The target is a glyoxalase from the Terrabacteria group.

Target sequence: MPSDHTEPVSAVPEHLHTVTPRLVVRDGGAAIAFYRDAFGAVEIGERFTGPSGELIHAEVRIGDSVVMLTDEPADGAPAGSPESLDGAVSAIMATYWEAVDLAWERAVAAGAEVVYPLADQFYGERGGRLRDPFGQQWMLSQRVEDVSPEEMNLRAARFFSSPT

Starting nanobody, numbered sequentially along the chain: QVQLQESGGGLVQPGGSLRLSCSASGSNFSLYTMGWYRQALGKQRELVANIGFNGRAYYIDSVKGRFTISRDNAKNMVYLQMNSLKPEDTAVYFCNARNPGFFALGPPDSYWGQGTQVTVSS

Structure prediction before any mutation:
Amino acid sequence: MPSDHTEPVSAVPEHLHTVTPRLVVRDGGAAIAFYRDAFGAVEIGERFTGPSGELIHAEVRIGDSVVMLTDEPADGAPAGSPESLDGAVSAIMATYWEAVDLAWERAVAAGAEVVYPLADQFYGERGGRLRDPFGQQWMLSQRVEDVSPEEMNLRAARFFSSPT
Amino acid sequence: QVQLQESGGGLVQPGGSLRLSCSASGSNFSLYTMGWYRQALGKQRELVANIGFNGRAYYIDSVKGRFTISRDNAKNMVYLQMNSLKPEDTAVYFCNARNPGFFALGPPDSYWGQGTQVTVSS
């Protein structure tokens, strides 16, 4: 391997992938604690905080994936938290678990609100949707059936057909 | 869309049993998650049990071991067998058909029956 006195840094950090979600919340410290309790999140590295204690940047690992966190700036930055957007979100974190019933029960016990109850779906997944105390939404799923593309199309067509 | 009709409610003593039935219209019944919710006087409506596409059920803790949800896709029927009933189970019980979860970004789209009263008292 060639060696030089200044090796280039990896363009993609080893613990990240090309895309990483970065969630804007009003209280990132509370969010980290919630994600630890709800999803078994593990904080990576040290938090970067501002002079008033505001969370500028933190990373947590949930399973094999990293989620970044930042506090919503008080001065009205363009990216708002769900709380500042009257509960609106433009993205939903989709997660897959080896045992979704256990993950679900843990998250609900930690304080997540049920948006869609856990159930087996016709598209081969057992899953549901939760809203966390900070307004972010999470799909929790487990693949339970290997549905061929052809069968999926048939099921979807049946579901959308209207008897009139 | 989907029309739901509950039956089987009534007055029963503590420890007794009731079986609720829900008939559903629609040729795509088997594709919905079906469920039973209840609403006690002055309380919010709460999930009791649901049953998914493959017949796997989910129950809230307070009814586990006492209630059994089932579905008959050939007859477009959903049932809730309620055993060992307690006064705390007193509520209006509603049948629910829920759209698949990945189709909605807002509040869940559901179809509801009119409800059937269950009263557990001595």

All structures and binding effects here are computed estimates that only experiments could confirm.

The first step gives the binder glutamine in place of Phe53 and phenylalanine in place of Tyr58 in CDR2, and serine in place of Arg98 in CDR3. Phe53 rests against the target's Gln121, Phe122 and Arg155 and shares a backbone hydrogen bond with Asp120. Tyr58 grazes the target's Leu118 and Arg126, and Arg98 lies on its Tyr116 and Pro117. Set against the starting design, the variant is predicted to bind far more weakly. It finds no reliable placement, perhaps because two large contacting side chains shrink at once.

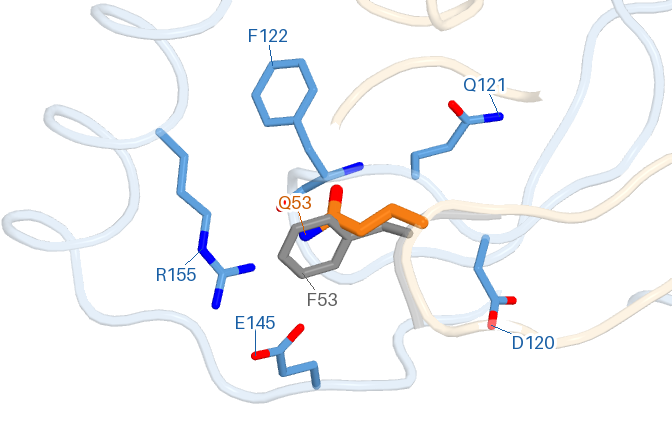
Glutamine in place of Phe53 near Asp120, Gln121, Phe122 and Arg155, with the old side chain gray, the new one orange and target residues blue. Here and below, any dashes link polar atoms that lie close in one sampled model; only those that persist from model to model count as bonds in the text.

The next step tries serine in place of Phe53, lysine in place of Arg56 and methionine in place of Leu105. The binder's Arg56 forms a salt bridge with the target's Asp101 and lies against Asp120 and Arg126, while Leu105 only brushes the target's Tyr116 and Arg129. This variant is expected to bind much less tightly, and its position on the target is uncertain. Losing the ring at 53 is again a suspect, though the edits cannot be separated.

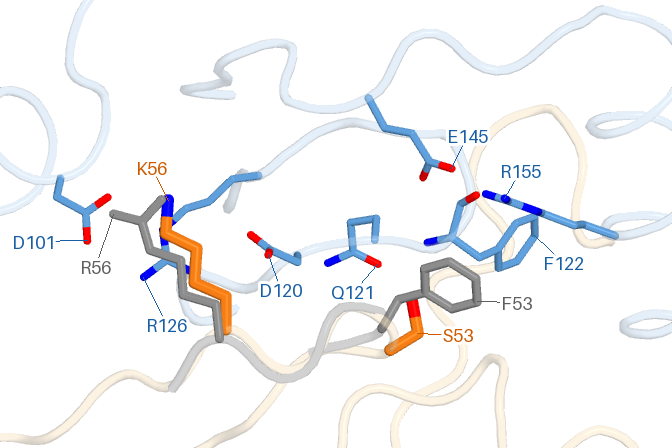
Serine in place of Phe53 and lysine in place of Arg56, overlaid on the earlier pose near the target's Asp101, Asp120, Phe122 and Arg126.

Threonine then goes in place of Asp109, a CDR3 residue in faint contact with the target's Tyr116. With this edit, predicted binding falls sharply, and no dependable complex emerges. So slight a contact does not explain the loss.

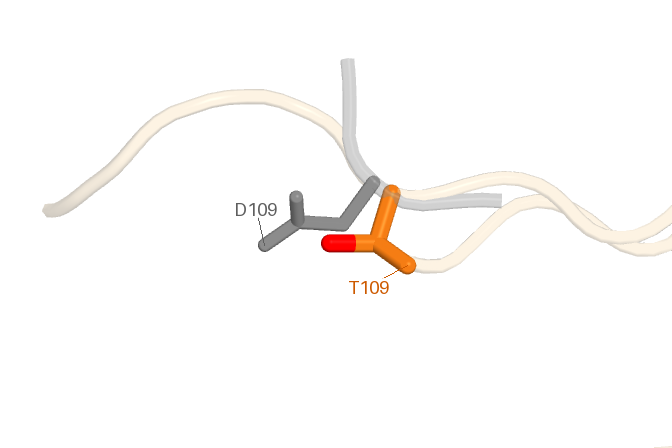
Threonine in place of Asp109, with no target residue near enough to draw.

The following step pairs asparagine in place of Gly52 with leucine in place of Phe102. Gly52 just reaches the target's Ala119 and Asp120, and Phe102 leans on its Tyr123. The pair is a large predicted setback, leaving the binding geometry unresolved. Crowding at 52 or the loss of aromatic contact at 102 could be responsible.

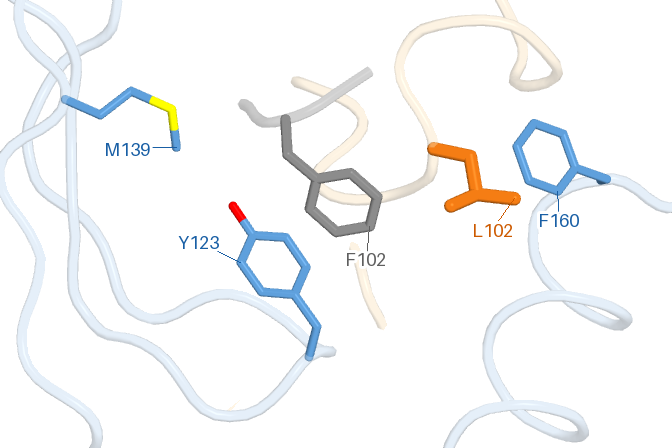
Leucine in place of Phe102, overlaid on the earlier pose near the target's Tyr123, Met139 and Phe160.

Next come glycine in place of Thr33, which sits against the target's Ala119 from CDR1, and isoleucine in place of the lightly engaged Leu105. Computed affinity worsens greatly, and the binder has no settled position. Glycine removes the side chain that meets Ala119, a plausible cause, although isoleucine may contribute.

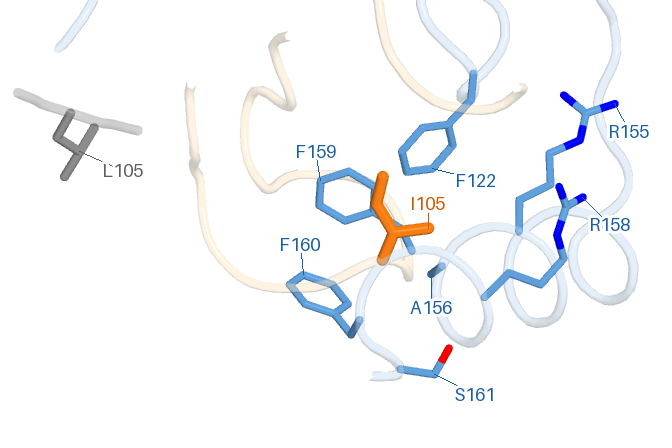
Isoleucine in place of Leu105, overlaid on the earlier pose near the target's Phe122, Phe159 and Phe160.

Valine is now tried in place of Asn50, a CDR2 residue that hydrogen bonds to the backbone of the target's Leu118. The target is predicted to find this a looser partner. Valine contacts the target's Pro117 instead, and the binder's Arg56 trades its salt bridge with Asp101 for one with Asp120. Valine's side chain cannot hydrogen bond, and the new contacts apparently do not compensate.

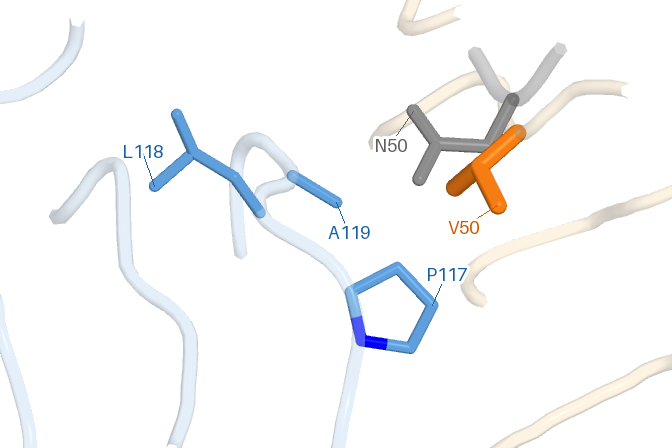
Valine in place of Asn50, beside the target's Pro117, Leu118 and Ala119.

Another step puts aspartate in place of Asn50, at the same link to the target's Leu118. Compared with the starting design, still the best so far, its modelled binding is far inferior, with no trustworthy pose. Aspartate has asparagine's shape but is charged and cannot donate a hydrogen bond. Together with valine, it suggests that this spot needs a neutral donor.

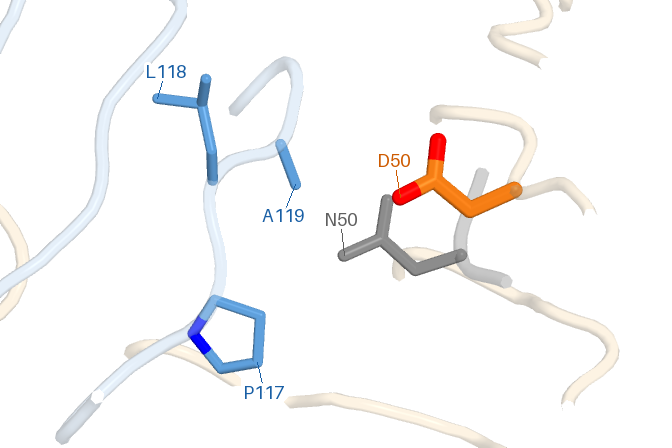
Aspartate in place of Asn50, with the target's Pro117, Leu118 and Ala119.

Leucine in place of Asn28 is then combined with asparagine in place of Phe103. Asn28, in CDR1, hydrogen bonds to the backbone of the target's Phe159, and Phe103 nestles among its Phe122, Phe159 and Phe160. The variant is predicted to hold the target far less tightly, and cannot be placed with confidence. A small amide probably fills that aromatic cluster poorly, but the edit at 28 clouds the reading.

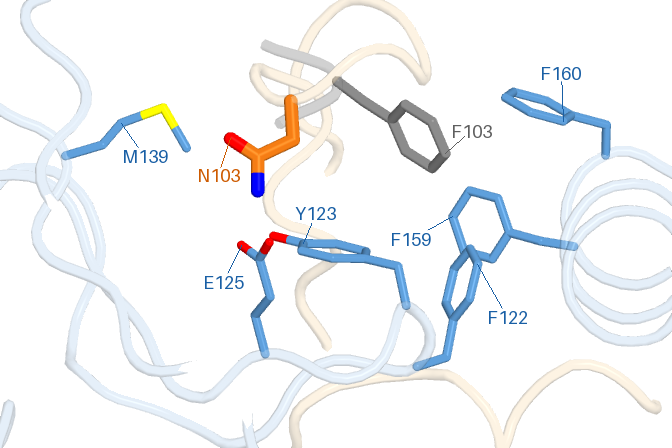
Asparagine in place of Phe103, overlaid on the earlier pose near the target's Phe122, Tyr123, Phe159 and Phe160.

The next step tests isoleucine in place of Tyr32, which touches the target's Phe159, and histidine in place of Phe103, from the same cluster. Predicted binding stays about flat, and neither edit is kept. Isoleucine still meets Phe159, while histidine moves to the target's Tyr123. A different ring at 103 may be tolerated because it finds another aromatic partner.

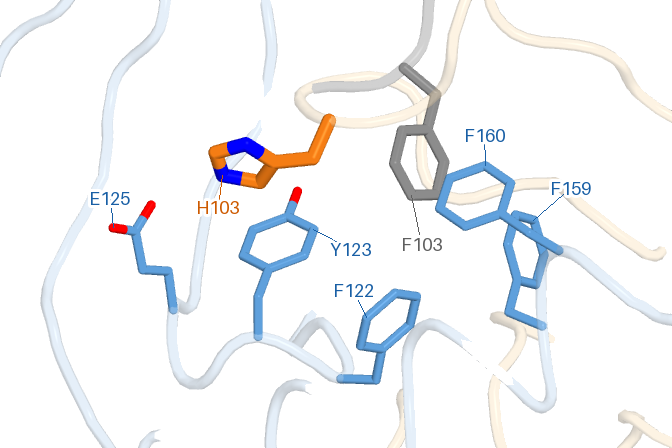
Histidine in place of Phe103, near the target's Phe122, Tyr123, Phe159 and Phe160.

Lysine then goes in place of Phe53, the ring against the target's Gln121, Phe122 and Arg155. On its own, this edit is a severe setback for predicted binding and yields no convincing complex. It removes a flat surface and may bring positive charge near Arg155. Since glutamine and serine variants also fared badly, the missing ring is the likeliest common cause.

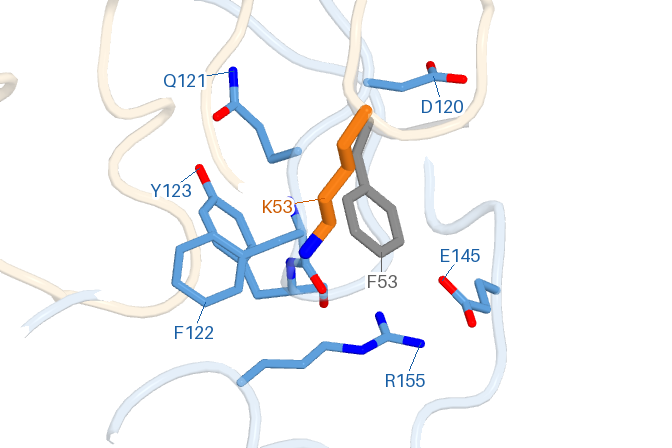
Lysine in place of Phe53, overlaid on the earlier pose near the target's Gln121, Phe122 and Arg155.

Three CDR3 edits follow: glutamate in place of Asn99, tryptophan in place of Phe103 and glycine in place of Ala104. Asn99 skims the target's Phe159, and Phe103 occupies the phenylalanine cluster. Ala104 touches the target's Tyr116 and bonds through its backbone to Arg129. Predicted affinity improves, and all three edits are carried forward in a new best design.

Glu99 now lies against Phe159. Trp103 reaches the target's Tyr123 and Met152, with its backbone hydrogen bonding to Tyr123, and the backbone of Gly104 bonds to both Tyr116 and Arg129. A larger ring beside a flexible glycine may let the loop seat better, though no edit can be credited alone.

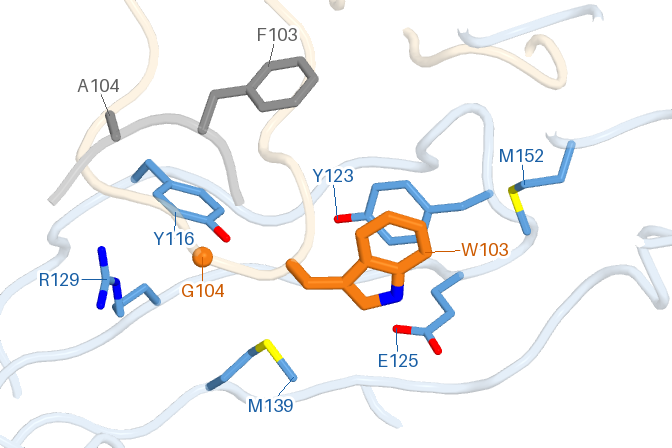
Tryptophan in place of Phe103 and glycine in place of Ala104, with the old binder overlaid on the new pose near the target's Tyr116, Tyr123, Arg129 and Met152.

On this new design, histidine is tried in place of Pro100, which fits against the target's Phe122 and Phe159. The result is expected to be a looser partner. Histidine turns to the target's Tyr116 and Gln121, hydrogen bonding to the latter, while the binder's Gly101 loses its own bond to Gln121 and Trp103 leaves Met152. Proline probably both shapes the loop and suits the two nonpolar rings.

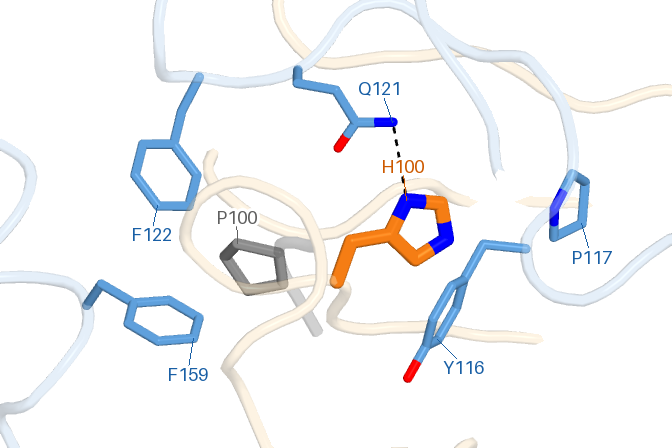
Histidine in place of Pro100, among the target's Tyr116, Gln121, Phe122 and Phe159.

The next step uses asparagine in place of Gly52 and aspartate in place of Gly106. The first glycine grazes the target's Asp120, and the second its Tyr116 and Arg129. Against the best design so far, computed binding is inferior. Asn52 bonds to the backbone of Asp120, but the binder's Phe53 loses its backbone bond there and Asn50 loses its bond to Leu118. Asp106 contributes little contact. Both variants with Asn52 fare poorly, suggesting that a side chain here displaces its neighbors, though neither isolates it.

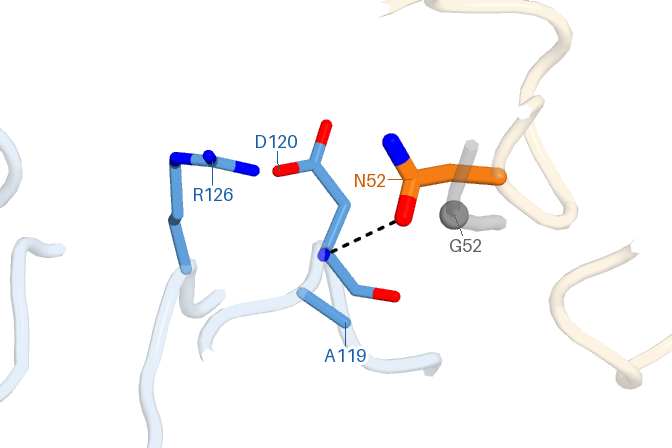
Asparagine in place of Gly52, beside the target's Ala119, Asp120 and Arg126.

Glutamate is then put in place of Ser27, a CDR1 residue at the fringe of the target's Ser162 and Pro163. The variant is predicted to bind about as tightly as the best design so far and is not kept. Glutamate makes no lasting contact, so it probably faces solvent.

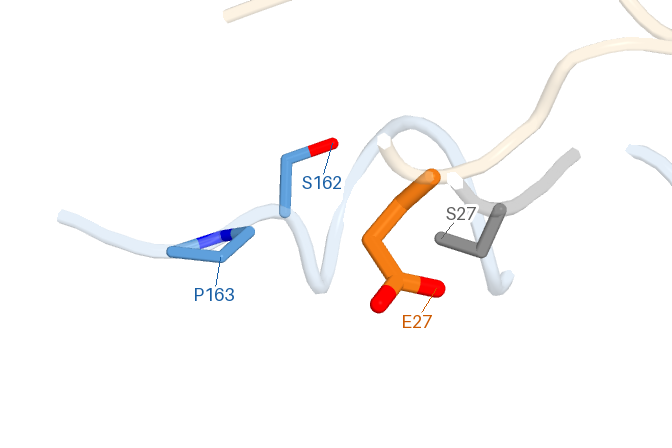
Glutamate in place of Ser27, near the target's Ser162 and Pro163.

Now come proline in place of Asn28 and tyrosine in place of Phe53. At this stage Asn28 hydrogen bonds to the backbone of the target's Arg158, and Phe53 retains its contacts with Asp120, Gln121, Phe122 and Arg155. With both edits, predicted binding goes up, and both are carried forward. Pro28 rests on the target's Arg158 and Phe159. Tyr53 preserves the ring's contacts and adds a hydrogen bond to Arg155. Keeping the ring while offering a hydroxyl plausibly helps, as may a stiffer CDR1.

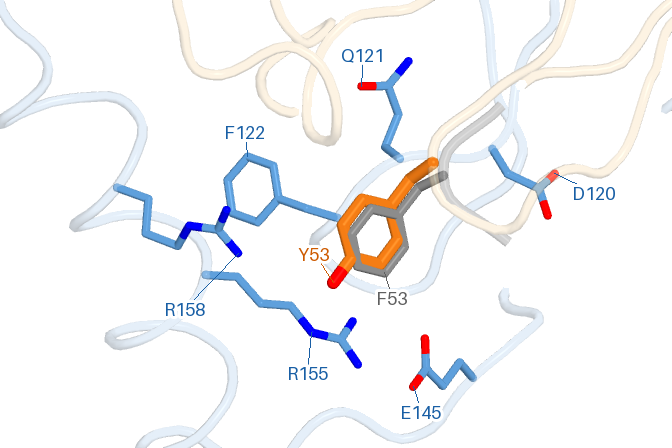
Tyrosine in place of Phe53, with the target's Asp120, Gln121, Phe122 and Arg155.

The following step tries tyrosine in place of Trp103, which contacts the target's Tyr123 and Met152, and tyrosine in place of the barely engaged Gly106. The pair is neutral for predicted binding and is set aside. Tyr103 stays on Tyr123, reaches the target's Met139 and hydrogen bonds to its Glu125, while Tyr106 finds no steady partner. Position 103 seems to accommodate several kinds of ring.

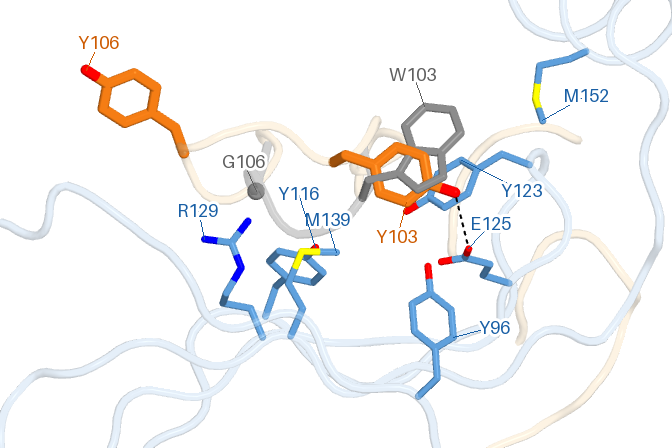
Tyrosine in place of Trp103 and of Gly106, near the target's Tyr123, Glu125, Arg129, Met139 and Met152.

Valine in place of Thr33 is then joined by tryptophan in place of Leu105. Thr33 now hydrogen bonds to the target's Tyr116 and Gln121 besides touching Ala119, whereas Leu105 only brushes its Ile92 and Arg129. Modelled affinity improves, and both edits enter the best design so far. Val33 gives up the hydrogen bonds but keeps Ala119, Trp105 lies against the target's Phe160, and the binder's Trp103 adds contact with Met139. Extra nonpolar contact may outweigh the lost bonds, though each edit's share is unknown.

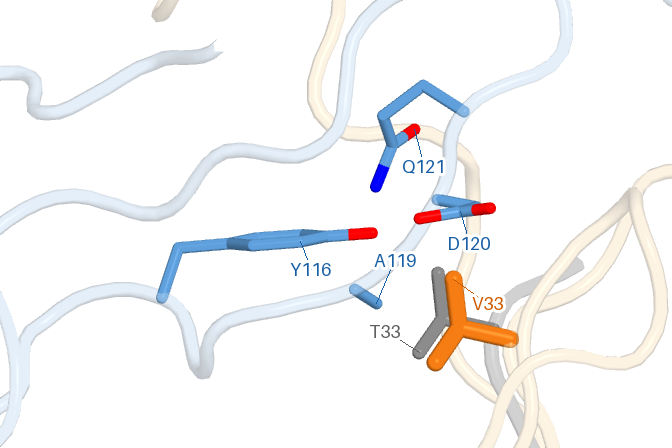
Valine in place of Thr33, near the target's Tyr116, Ala119 and Gln121.

Leucine then goes in place of Arg98, which lies across the target's Tyr116 and Pro117. The target is predicted to find this a tighter partner, and the edit is kept. Leucine touches the same two residues, so new contacts do not explain the gain. It probably covers this largely nonpolar patch without the cost of burying a charge, which the earlier serine may have been too small to do.

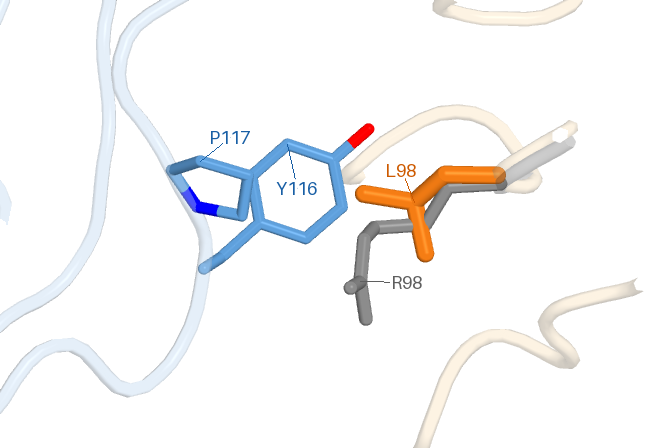
Leucine in place of Arg98, against the target's Tyr116 and Pro117.

This design is the best overall, with a confidently modelled interface and far stronger predicted binding than the start. It carries Pro28, Val33, Tyr53, Leu98, Glu99, Trp103, Gly104 and Trp105.

Final sequence: QVQLQESGGGLVQPGGSLRLSCSASGSPFSLYVMGWYRQALGKQRELVANIGYNGRAYYIDSVKGRFTISRDNAKNMVYLQMNSLKPEDTAVYFCNALEPGFWGWGPPDSYWGQGTQVTVSS

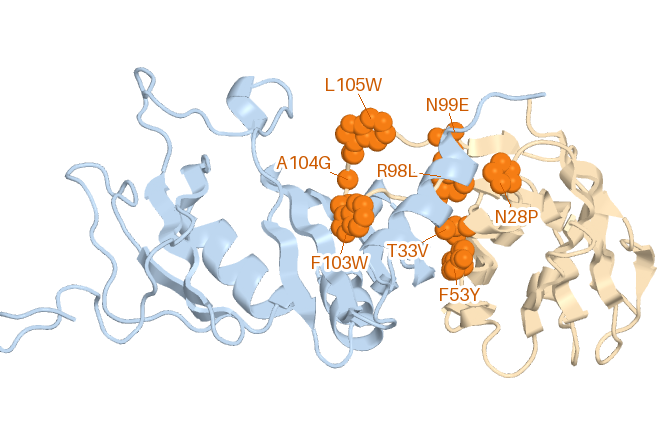
The final complex, with the target pale blue, the binder pale orange and the side chains that differ from the start as orange spheres.

The predictions favor a binder that covers the target's Phe122, Phe159 and Phe160 with nonpolar side chains, supplied here by Pro28, Leu31, Tyr32, Pro100, Phe102 and Trp105. They favor a ring at binder position 53, with tyrosine able to bond to the target's Arg155, and a ring at 103 facing its Tyr123 and nearby methionines. Leucine at 98 suits the target's Tyr116 and Pro117, and valine at 33 fits against its Ala119.

Along the target's Leu118 to Asp120, the predictions favor preserving backbone hydrogen bonds, with a neutral donor at binder position 50 and probably glycine at 52. They argue against stripping the ring from 53, putting a negative charge at 50, or replacing Pro100 with histidine. They also warn against treating a lightly contacting residue such as the binder's Asp109 as free to change.